# Designing an antibody against a Streptomyces HD/PDEase domain

How does an antibody grip a mostly helical surface that mixes acids, bases and small nonpolar patches? Buried polar groups need partners to replace the water they lose, and nonpolar side chains need a close fit. This is the problem posed by our target, an HD/PDEase domain-containing protein from Streptomyces, of which the sequence may be a single domain. Every structure and binding effect here is inferred by computation, not observed.

Target: MTSTPTLTDELGFKDWPEPERARGRLAATLATTIYAGHVRDQGSPYINHPVRVVTVLKNELNVTDPELLILGLLHDSLEISPAAERLIASNLGPALTQRLRSMTPDHRLEQRPRQPWDSDVWHNKIRCLGPEELLVRLADRIDNLRDLRHSPDPARRARFLDGLTNTYLPLAEESRDVSASLRAAYEVLHTEYRQQAEAGR

Starting antibody Fv: VH: EVQLVQSGAEVKKPGESLKISCKGSGYSFEIHWIGWVRQMPGKGLEWMGIIHPYNSDTRYSPSFQGQVTISADKSISTAYLQWSSLKASDTAMYYCARASMRYGEITFNIWGQGTMVTVSS VL: DIQMTQSPSTLSASVGDRVTITCRASQSISDLLAWYQQRPGKAPKLLIYKASSLQSGVPSRFSGSGSGTEFTLTISSLQPDDFATYYCQHGDQSKKSVTFGQGTKVEIK

This is the structural model for those sequences.
Amino acid sequence: MTSTPTLTDELGFKDWPEPERARGRLAATLATTIYAGHVRDQGSPYINHPVRVVTVLKNELNVTDPELLILGLLHDSLEISPAAERLIASNLGPALTQRLRSMTPDHRLEQRPRQPWDSDVWHNKIRCLGPEELLVRLADRIDNLRDLRHSPDPARRARFLDGLTNTYLPLAEESRDVSASLRAAYEVLHTEYRQQAEAGR
Amino acid sequence: EVQLVQSGAEVKKPGESLKISCKGSGYSFEIHWIGWVRQMPGKGLEWMGIIHPYNSDTRYSPSFQGQVTISADKSISTAYLQWSSLKASDTAMYYCARASMRYGEITFNIWGQGTMVTVSS
Amino acid sequence: DIQMTQSPSTLSASVGDRVTITCRASQSISDLLAWYQQRPGKAPKLLIYKASSLQSGVPSRFSGSGSGTEFTLTISSLQPDDFATYYCQHGDQSKKSVTFGQGTKVEIK
């Protein structure tokens, strides 16, 4: 047997009691399958992003709930592969796919080209998220904003910062007293935003 | 403490220009939309428009489009309402307010103290 | 354009009275409705958002109800500080549009 760490080992899902541990193994298998062959802007494997999002949730936002960490791991799954919805529902239940749909842009779920109005539709959908789904989206923004430090594309940076300041940062600030995790999410995201805004002069 | 502090009362003549200000403190000014609301003497509240200070994205009420200019300077945490040529009918109280957009609505949860503008011959 | 119509325009009431103010939208606005209180010489204050949600720090004698086109603000037992003008307001984040009702003045009887 190889000594190479598994995804569940890297994520700390092996430390969960049953039945959560088995559910975590299944989620990790699905994530590996669904994200396989997809890459980030710099060419790295796509799955590295959801793994970092789980790490942010655990280590910086103090999330211990297995279901919320699984939601973080799979948060891009329907965006990457809308056909995976039935696979996730069959293995992890339809409640999880309902939450994933609430966190996925409509044009991706509908498998159609993005239209000019889809940005406003997406941002409104985000503004309607419950606290746990919002927490996952904020962890996602933290990871993407950190990843942006390494991107030389000024237009991508400008579009990202526009969405961050128009939608995510005000939501995070307004929601920060709802839970300790949401307060941490606001503080981490706002600190990263300020550091990047200063760097951009 | 989150505050919006407006510039002082103005007494003007028809045809003069005016720019009034709204300074935010105690929060991250540029990430929140700021609205302007007019209240004519003895009348109700009228929304004039909103601005996002980060990128100056500005939306006007149809009734005020082309009548006023809304602007912001995020470097000094200040929003502005401006007339190029005042009319007597511009006599009113003017409020700035910070918008909340949670749950798909627009509400104004923090208000400035108001700026009274009087325009008379 | 969505129009907001309040009724009554003015009402007279005594301390302890139950007060009801209505707001009608010209088309369905779901629950995207807020209520404000404005005391004489003061800036407006948010009371109710999402038709029925009480803003932090607002006394529990204030309540809101309704959805679609008809909405109600209720003050269960009027207090001296409640003599003020009340406004309903529709705001739609996706359209970036805001409309206030014309106001309802609550006066001492």

Numbering runs sequentially along each chain, without an antibody numbering scheme. Each round edits the incumbent, the best design so far, and is judged against it.

## Round 1

Binding-wise, the variant with heavy-chain S100Y and light-chain S94T is predicted to be impaired. In CDR-H3, serine's hydrogen bond to target E174 gives way to tyrosine packing, plausibly a poor trade beside a carboxylate. The threonine only grazes target D120 and N124. Heavy-chain R102 gains packing on target R127, but heavy-chain R98 loses its salt bridge to target E173, and light-chain Q93 its hydrogen bond to target R127. The starting design remains the incumbent.

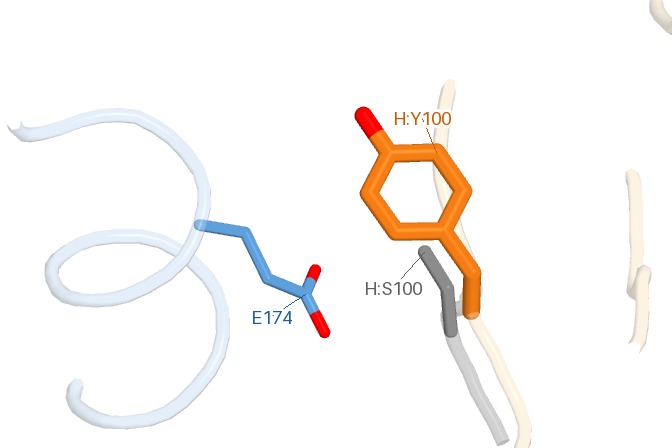
Heavy-chain S100Y beside target E174, with the old side chain gray, the new one orange and the target blue. In every panel, a dashed line is a polar contact in that particular model; a bond that most other predictions lack is treated as absent in the text.

## Round 2

The heavy-chain Y54L, N55S and Y103R variant is expected to lose much of its affinity. Originally, Y54 in CDR-H2 rests on target L161, T165 and Y193, N55 brushes target D162, and the Y103 backbone hydrogen-bonds to that of target R127. The variant has no reliable placement, so its contacts cannot explain the loss. The edits are dropped.

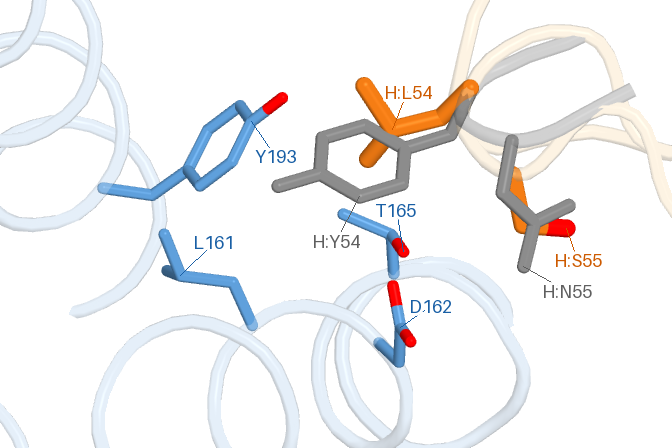
Heavy-chain Y54L and N55S, overlaid on the earlier pose, near target L161, D162, T165 and Y193.

## Round 3

With heavy-chain Y54L, R102K and G104F, predicted binding deteriorates sharply, and no dependable pose emerges. In the incumbent, R102 hydrogen-bonds to the backbone of target R127 and L129 and lies against L171. Lysine keeps the charge but not arginine's spread of donors. Phenylalanine adds bulk where glycine skims target N124, R127 and C128. Any of the edits could be responsible, and none is kept.

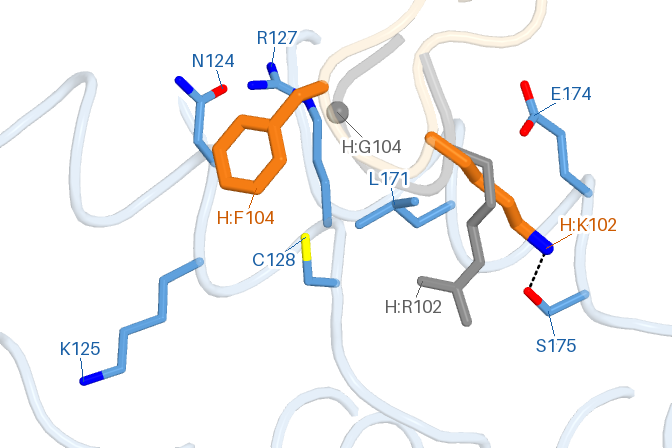
Heavy-chain R102K and G104F near target N124, R127, C128 and L171.

## Round 4

Carrying heavy-chain Y54L and S100I, the binder is predicted to attach far less firmly. Leucine lacks tyrosine's flat face, and isoleucine cannot replace serine's hydrogen bond to target E174. Both are plausible costs, though the pose is too uncertain to check. The incumbent stays.

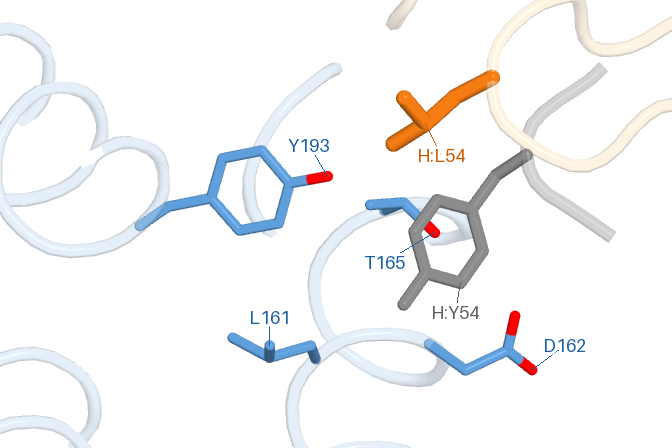
Heavy-chain Y54L near target L161, D162, T165 and Y193.

## Round 5

When heavy-chain S100K and G104W are modeled, the complex is greatly destabilized, with no credible pose. Lysine might pair with target E174 in principle, but it is much longer than the serine bonded there. Tryptophan may crowd the target helix around N124 or distort CDR-H3. Both are discarded.

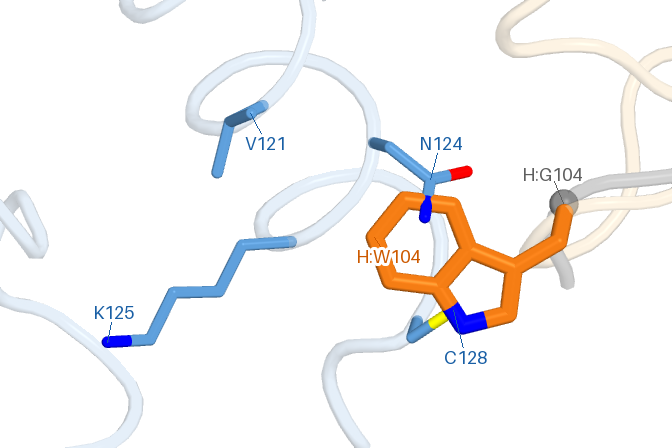
Heavy-chain G104W, overlaid on the earlier pose, near target V121, N124, K125 and C128.

## Round 6

For heavy-chain N55Y with R102Y, the computed call is much worse. One ring replaces a light touch on target D162, and the other replaces the flexible arginine that reaches the target backbone. With the binding mode unresolved, the cause stays open and the incumbent holds.

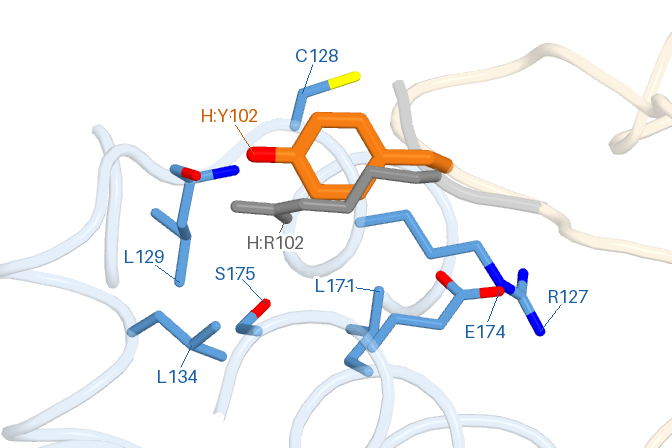
Heavy-chain R102Y, overlaid on the earlier pose, near target R127, L129 and L171.

## Round 7

Predicted binding is severely impaired by heavy-chain E30Q, R98K and Y103V. The first edit neutralizes the CDR-H1 carboxylate that hydrogen-bonds to target Y193, and the second reshapes the cation paired with target E173. Valine's branching could disturb the backbone bond to target R127. No trustworthy pose tests these ideas, and the edits are set aside.

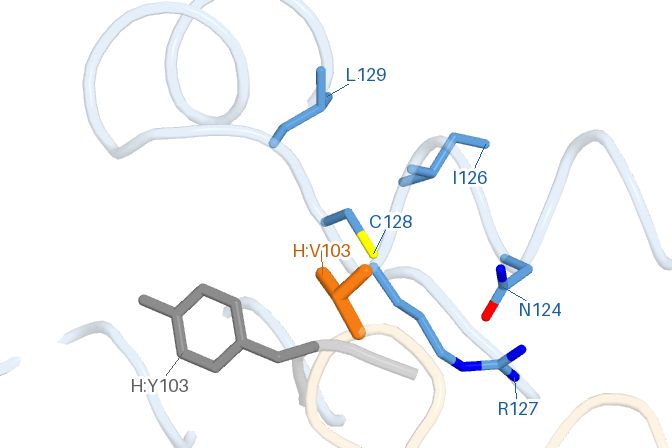
Heavy-chain Y103V, overlaid on the earlier pose, near target R127, C128 and L129.

## Round 8

The heavy-chain S100D and G104K variant is predicted to lose affinity heavily and cannot be placed with confidence. Aspartate would face target E174, and lysine would sit near target R127. Like-charge repulsion is possible, but so is simple crowding, since other larger residues at these positions also appear in losing variants. Neither edit survives.

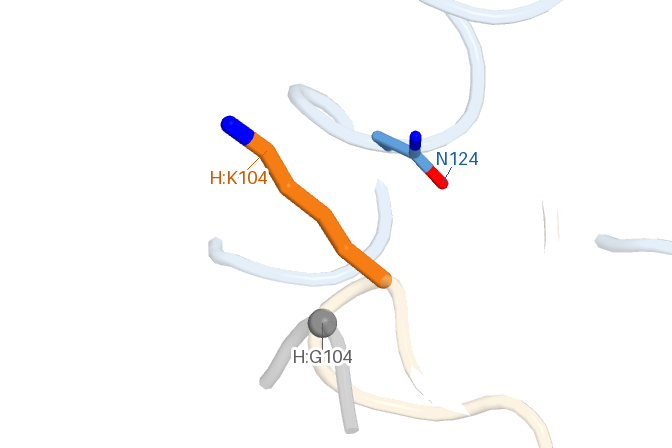
Heavy-chain G104K near target N124.

## Round 9

With heavy-chain R102E and Y103H, modeled binding deteriorates badly. Glutamate cannot donate arginine's hydrogen bonds to the target backbone, and it brings an acid near target E174. Histidine could in principle keep the backbone bond to target R127, but the variant's position is unsettled. We keep the incumbent.

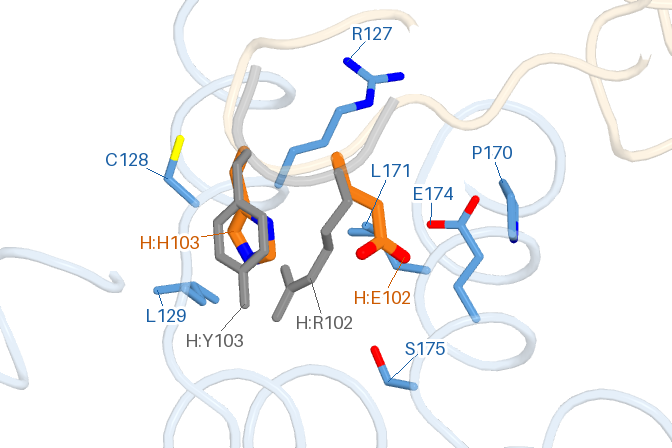
Heavy-chain R102E and Y103H, overlaid on the earlier pose, near target R127, L129, L171 and E174.

## Round 10

Carrying heavy-chain Y27F, Y54F and R102Y, the binder is expected to hold far less firmly, with no clear pose. Y27, which just reaches target E173, and Y54 each lose only a hydroxyl. R102Y is the more drastic edit and recurs from round 6, which makes it a suspect, though it is not isolated. All are dropped.

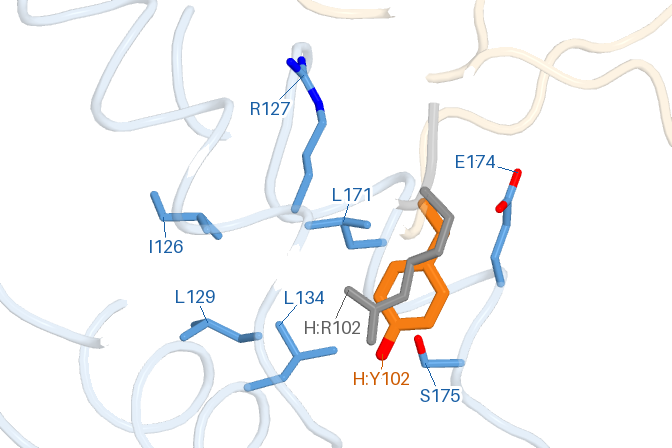
Heavy-chain R102Y near target R127, L129, L171 and E174.

## Round 11

Modeling heavy-chain H52T with light-chain Q93A strongly destabilizes the complex. The histidine hydrogen-bonds to the backbone of target T165 and packs on T165 and N166, while the CDR-L3 glutamine bonds to and lies along target R127. Shorter side chains probably fall short of these partners, although no reliable pose confirms it. The incumbent stands.

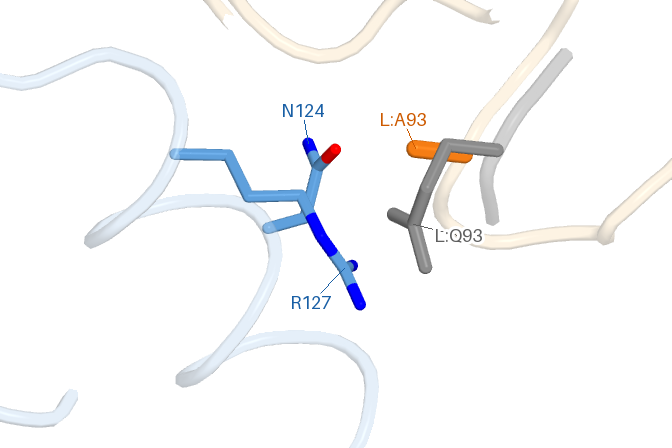
Light-chain Q93A near target N124 and R127.

## Round 12

The predicted verdict on heavy-chain N55G, S100Y and R102S is much worse. Glycine removes the side chain near target D162, tyrosine displaces the serine bonded to target E174, and the new serine offers little to cover target L171. The placement is too doubtful to apportion blame, and nothing carries forward.

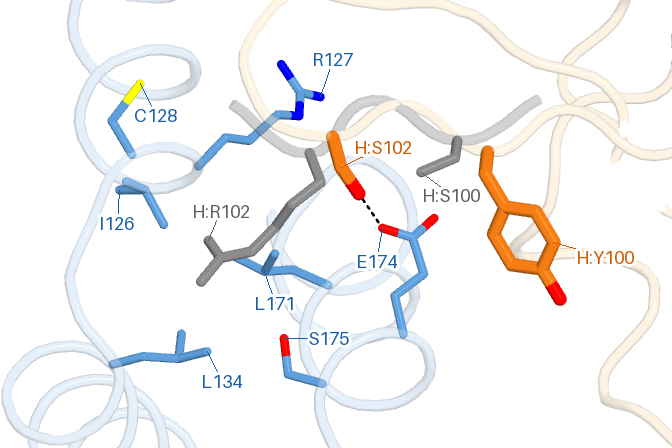
Heavy-chain R102S and S100Y near target R127, L171 and E174.

## Round 13

Binding-wise, the heavy-chain R102I and Y103W variant is predicted to be about unchanged. Isoleucine gives up arginine's backbone hydrogen bonds but packs on target L171, E174 and S175. Tryptophan keeps the backbone bond to target R127 and adds packing on G130 and P131. Heavy-chain G104 also bonds to the target R127 backbone, and light-chain Q93 and S94 engage target N124.

Added contacts seem to offset the lost ones, so a positive charge at heavy-chain 102 is not essential in this pairing. The tie leaves the incumbent in place.

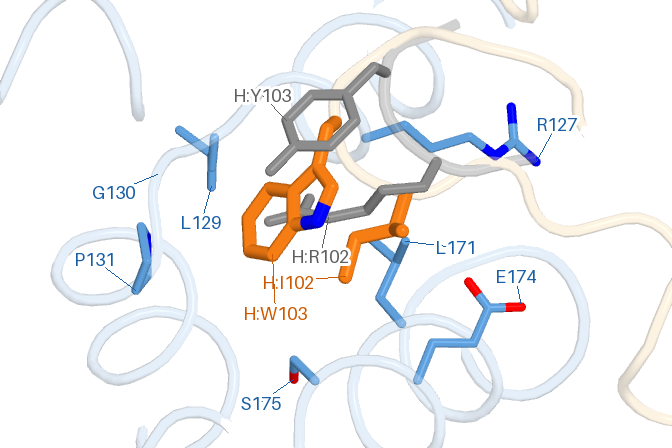
Heavy-chain R102I and Y103W near target R127, G130, P131, L171 and E174.

## Round 14

The heavy-chain I31V and Y103Q variant is predicted to gain affinity. Valine, though smaller, covers the same target T165, L169 and P170 as isoleucine. Glutamine retains the backbone bond to target R127, packs on C128, and hydrogen-bonds to the backbone of C128 and L129, a natural role for an amide.

Heavy-chain S28 gains a hydrogen bond to target E173, and light-chain Q93 one to the target N124 backbone. Meanwhile heavy-chain R98 loses its salt bridge and R102 its backbone bonds. Neither edit can be credited alone, and both enter the new incumbent.

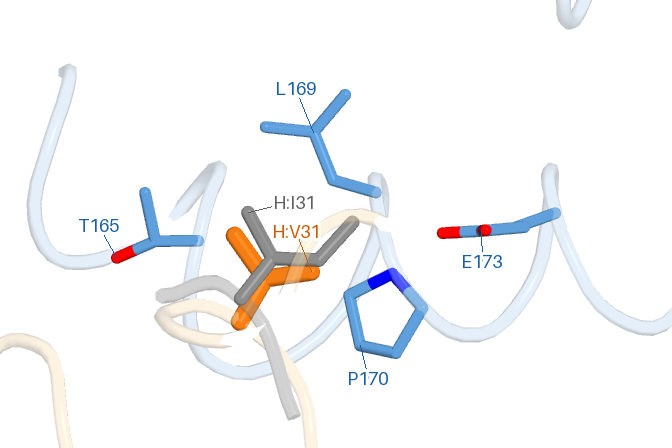
Heavy-chain I31V near target T165, L169, P170 and E173.

## Round 15

With heavy-chain Y27I and E30L, computed binding deteriorates steeply. The antibody shifts to a different pose. Position 27 moves from target E173 to graze C128, L129 and G130, while position 30 trades its hydrogen bond to target Y193 for faint contact with V178. The original residues may help keep CDR-H1 seated. The round 14 design remains the incumbent.

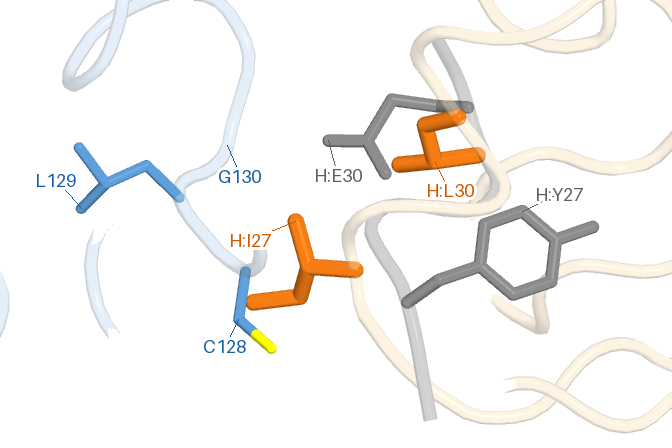
Heavy-chain Y27I and E30L, with the old binder overlaid on the new pose, near target C128, L129 and G130.

## Round 16

Carrying heavy-chain Q103Y with light-chain Q55L and Q93D, the binder is predicted to attach more firmly. The restored tyrosine loses glutamine's extra hydrogen bonds but keeps the backbone bond to target R127 and the packing on C128. Light-chain 55 has no steady contact before or after, so contacts cannot explain any effect it has.

Aspartate exchanges a hydrogen bond to the target N124 backbone for a salt bridge with R127, and packs on both. An acid suits this spot, where light-chain K96 sits close to the like-charged target arginine. Heavy-chain E30, R59 and R98 gain salt bridges to target R194, D120 and E174, respectively, while heavy-chain S28 and N55 lose hydrogen bonds to target H190 and D162. Better charge pairing may explain the gain, though no edit is isolated. All are kept.

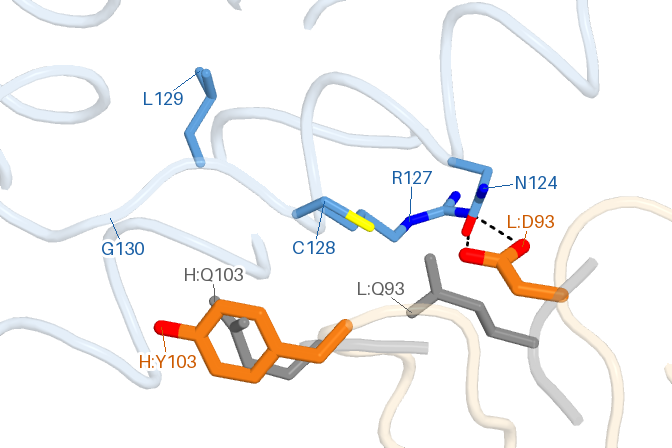
Heavy-chain Q103Y and light-chain Q93D near target N124, R127, C128 and L129.

## The resulting design

The round 16 design is the best overall, with a confidently modeled interface and far better predicted binding than the start. Its net edits are heavy-chain I31V and light-chain Q55L and Q93D.

Final design: VH: EVQLVQSGAEVKKPGESLKISCKGSGYSFEVHWIGWVRQMPGKGLEWMGIIHPYNSDTRYSPSFQGQVTISADKSISTAYLQWSSLKASDTAMYYCARASMRYGEITFNIWGQGTMVTVSS VL: DIQMTQSPSTLSASVGDRVTITCRASQSISDLLAWYQQRPGKAPKLLIYKASSLLSGVPSRFSGSGSGTEFTLTISSLQPDDFATYYCQHGDDSKKSVTFGQGTKVEIK

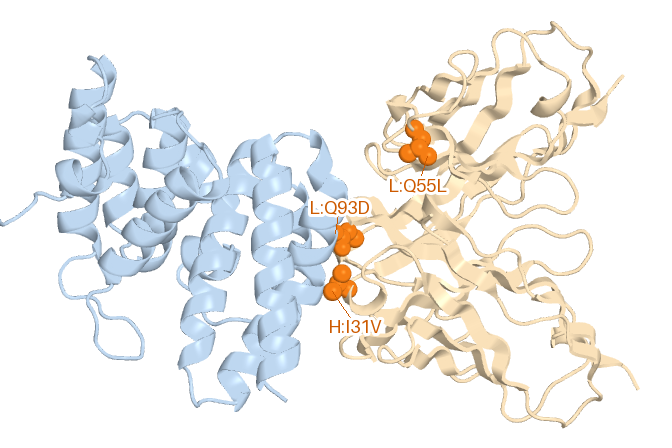
The final complex, with the target pale blue, the binder pale orange and side chains that differ from the start as orange spheres.

## What the target wants

Because the edits come in groups, these preferences are inferences. Around target R127, the predictions favor an acid at light-chain 93, packing from heavy-chain M101, and a backbone hydrogen bond from heavy-chain 103, where tyrosine, glutamine and tryptophan can each serve. Heavy-chain 102 should cover target L171, with arginine or, alongside W103, isoleucine.

Along the target stretch from L161 to P170, they favor a branched nonpolar residue at heavy-chain 31, histidines at 32 and 52, and tyrosine at 54. Target E174 is matched by heavy-chain R98 and the small donor S100, target D120 by heavy-chain R59 and light-chain K96, and target Y193 and R194 by heavy-chain E30.

The predictions disfavor variants that enlarge heavy-chain S100 or G104, replace Y54, remove the acid at 30, or shorten heavy-chain H52 while cutting light-chain 93 back to alanine.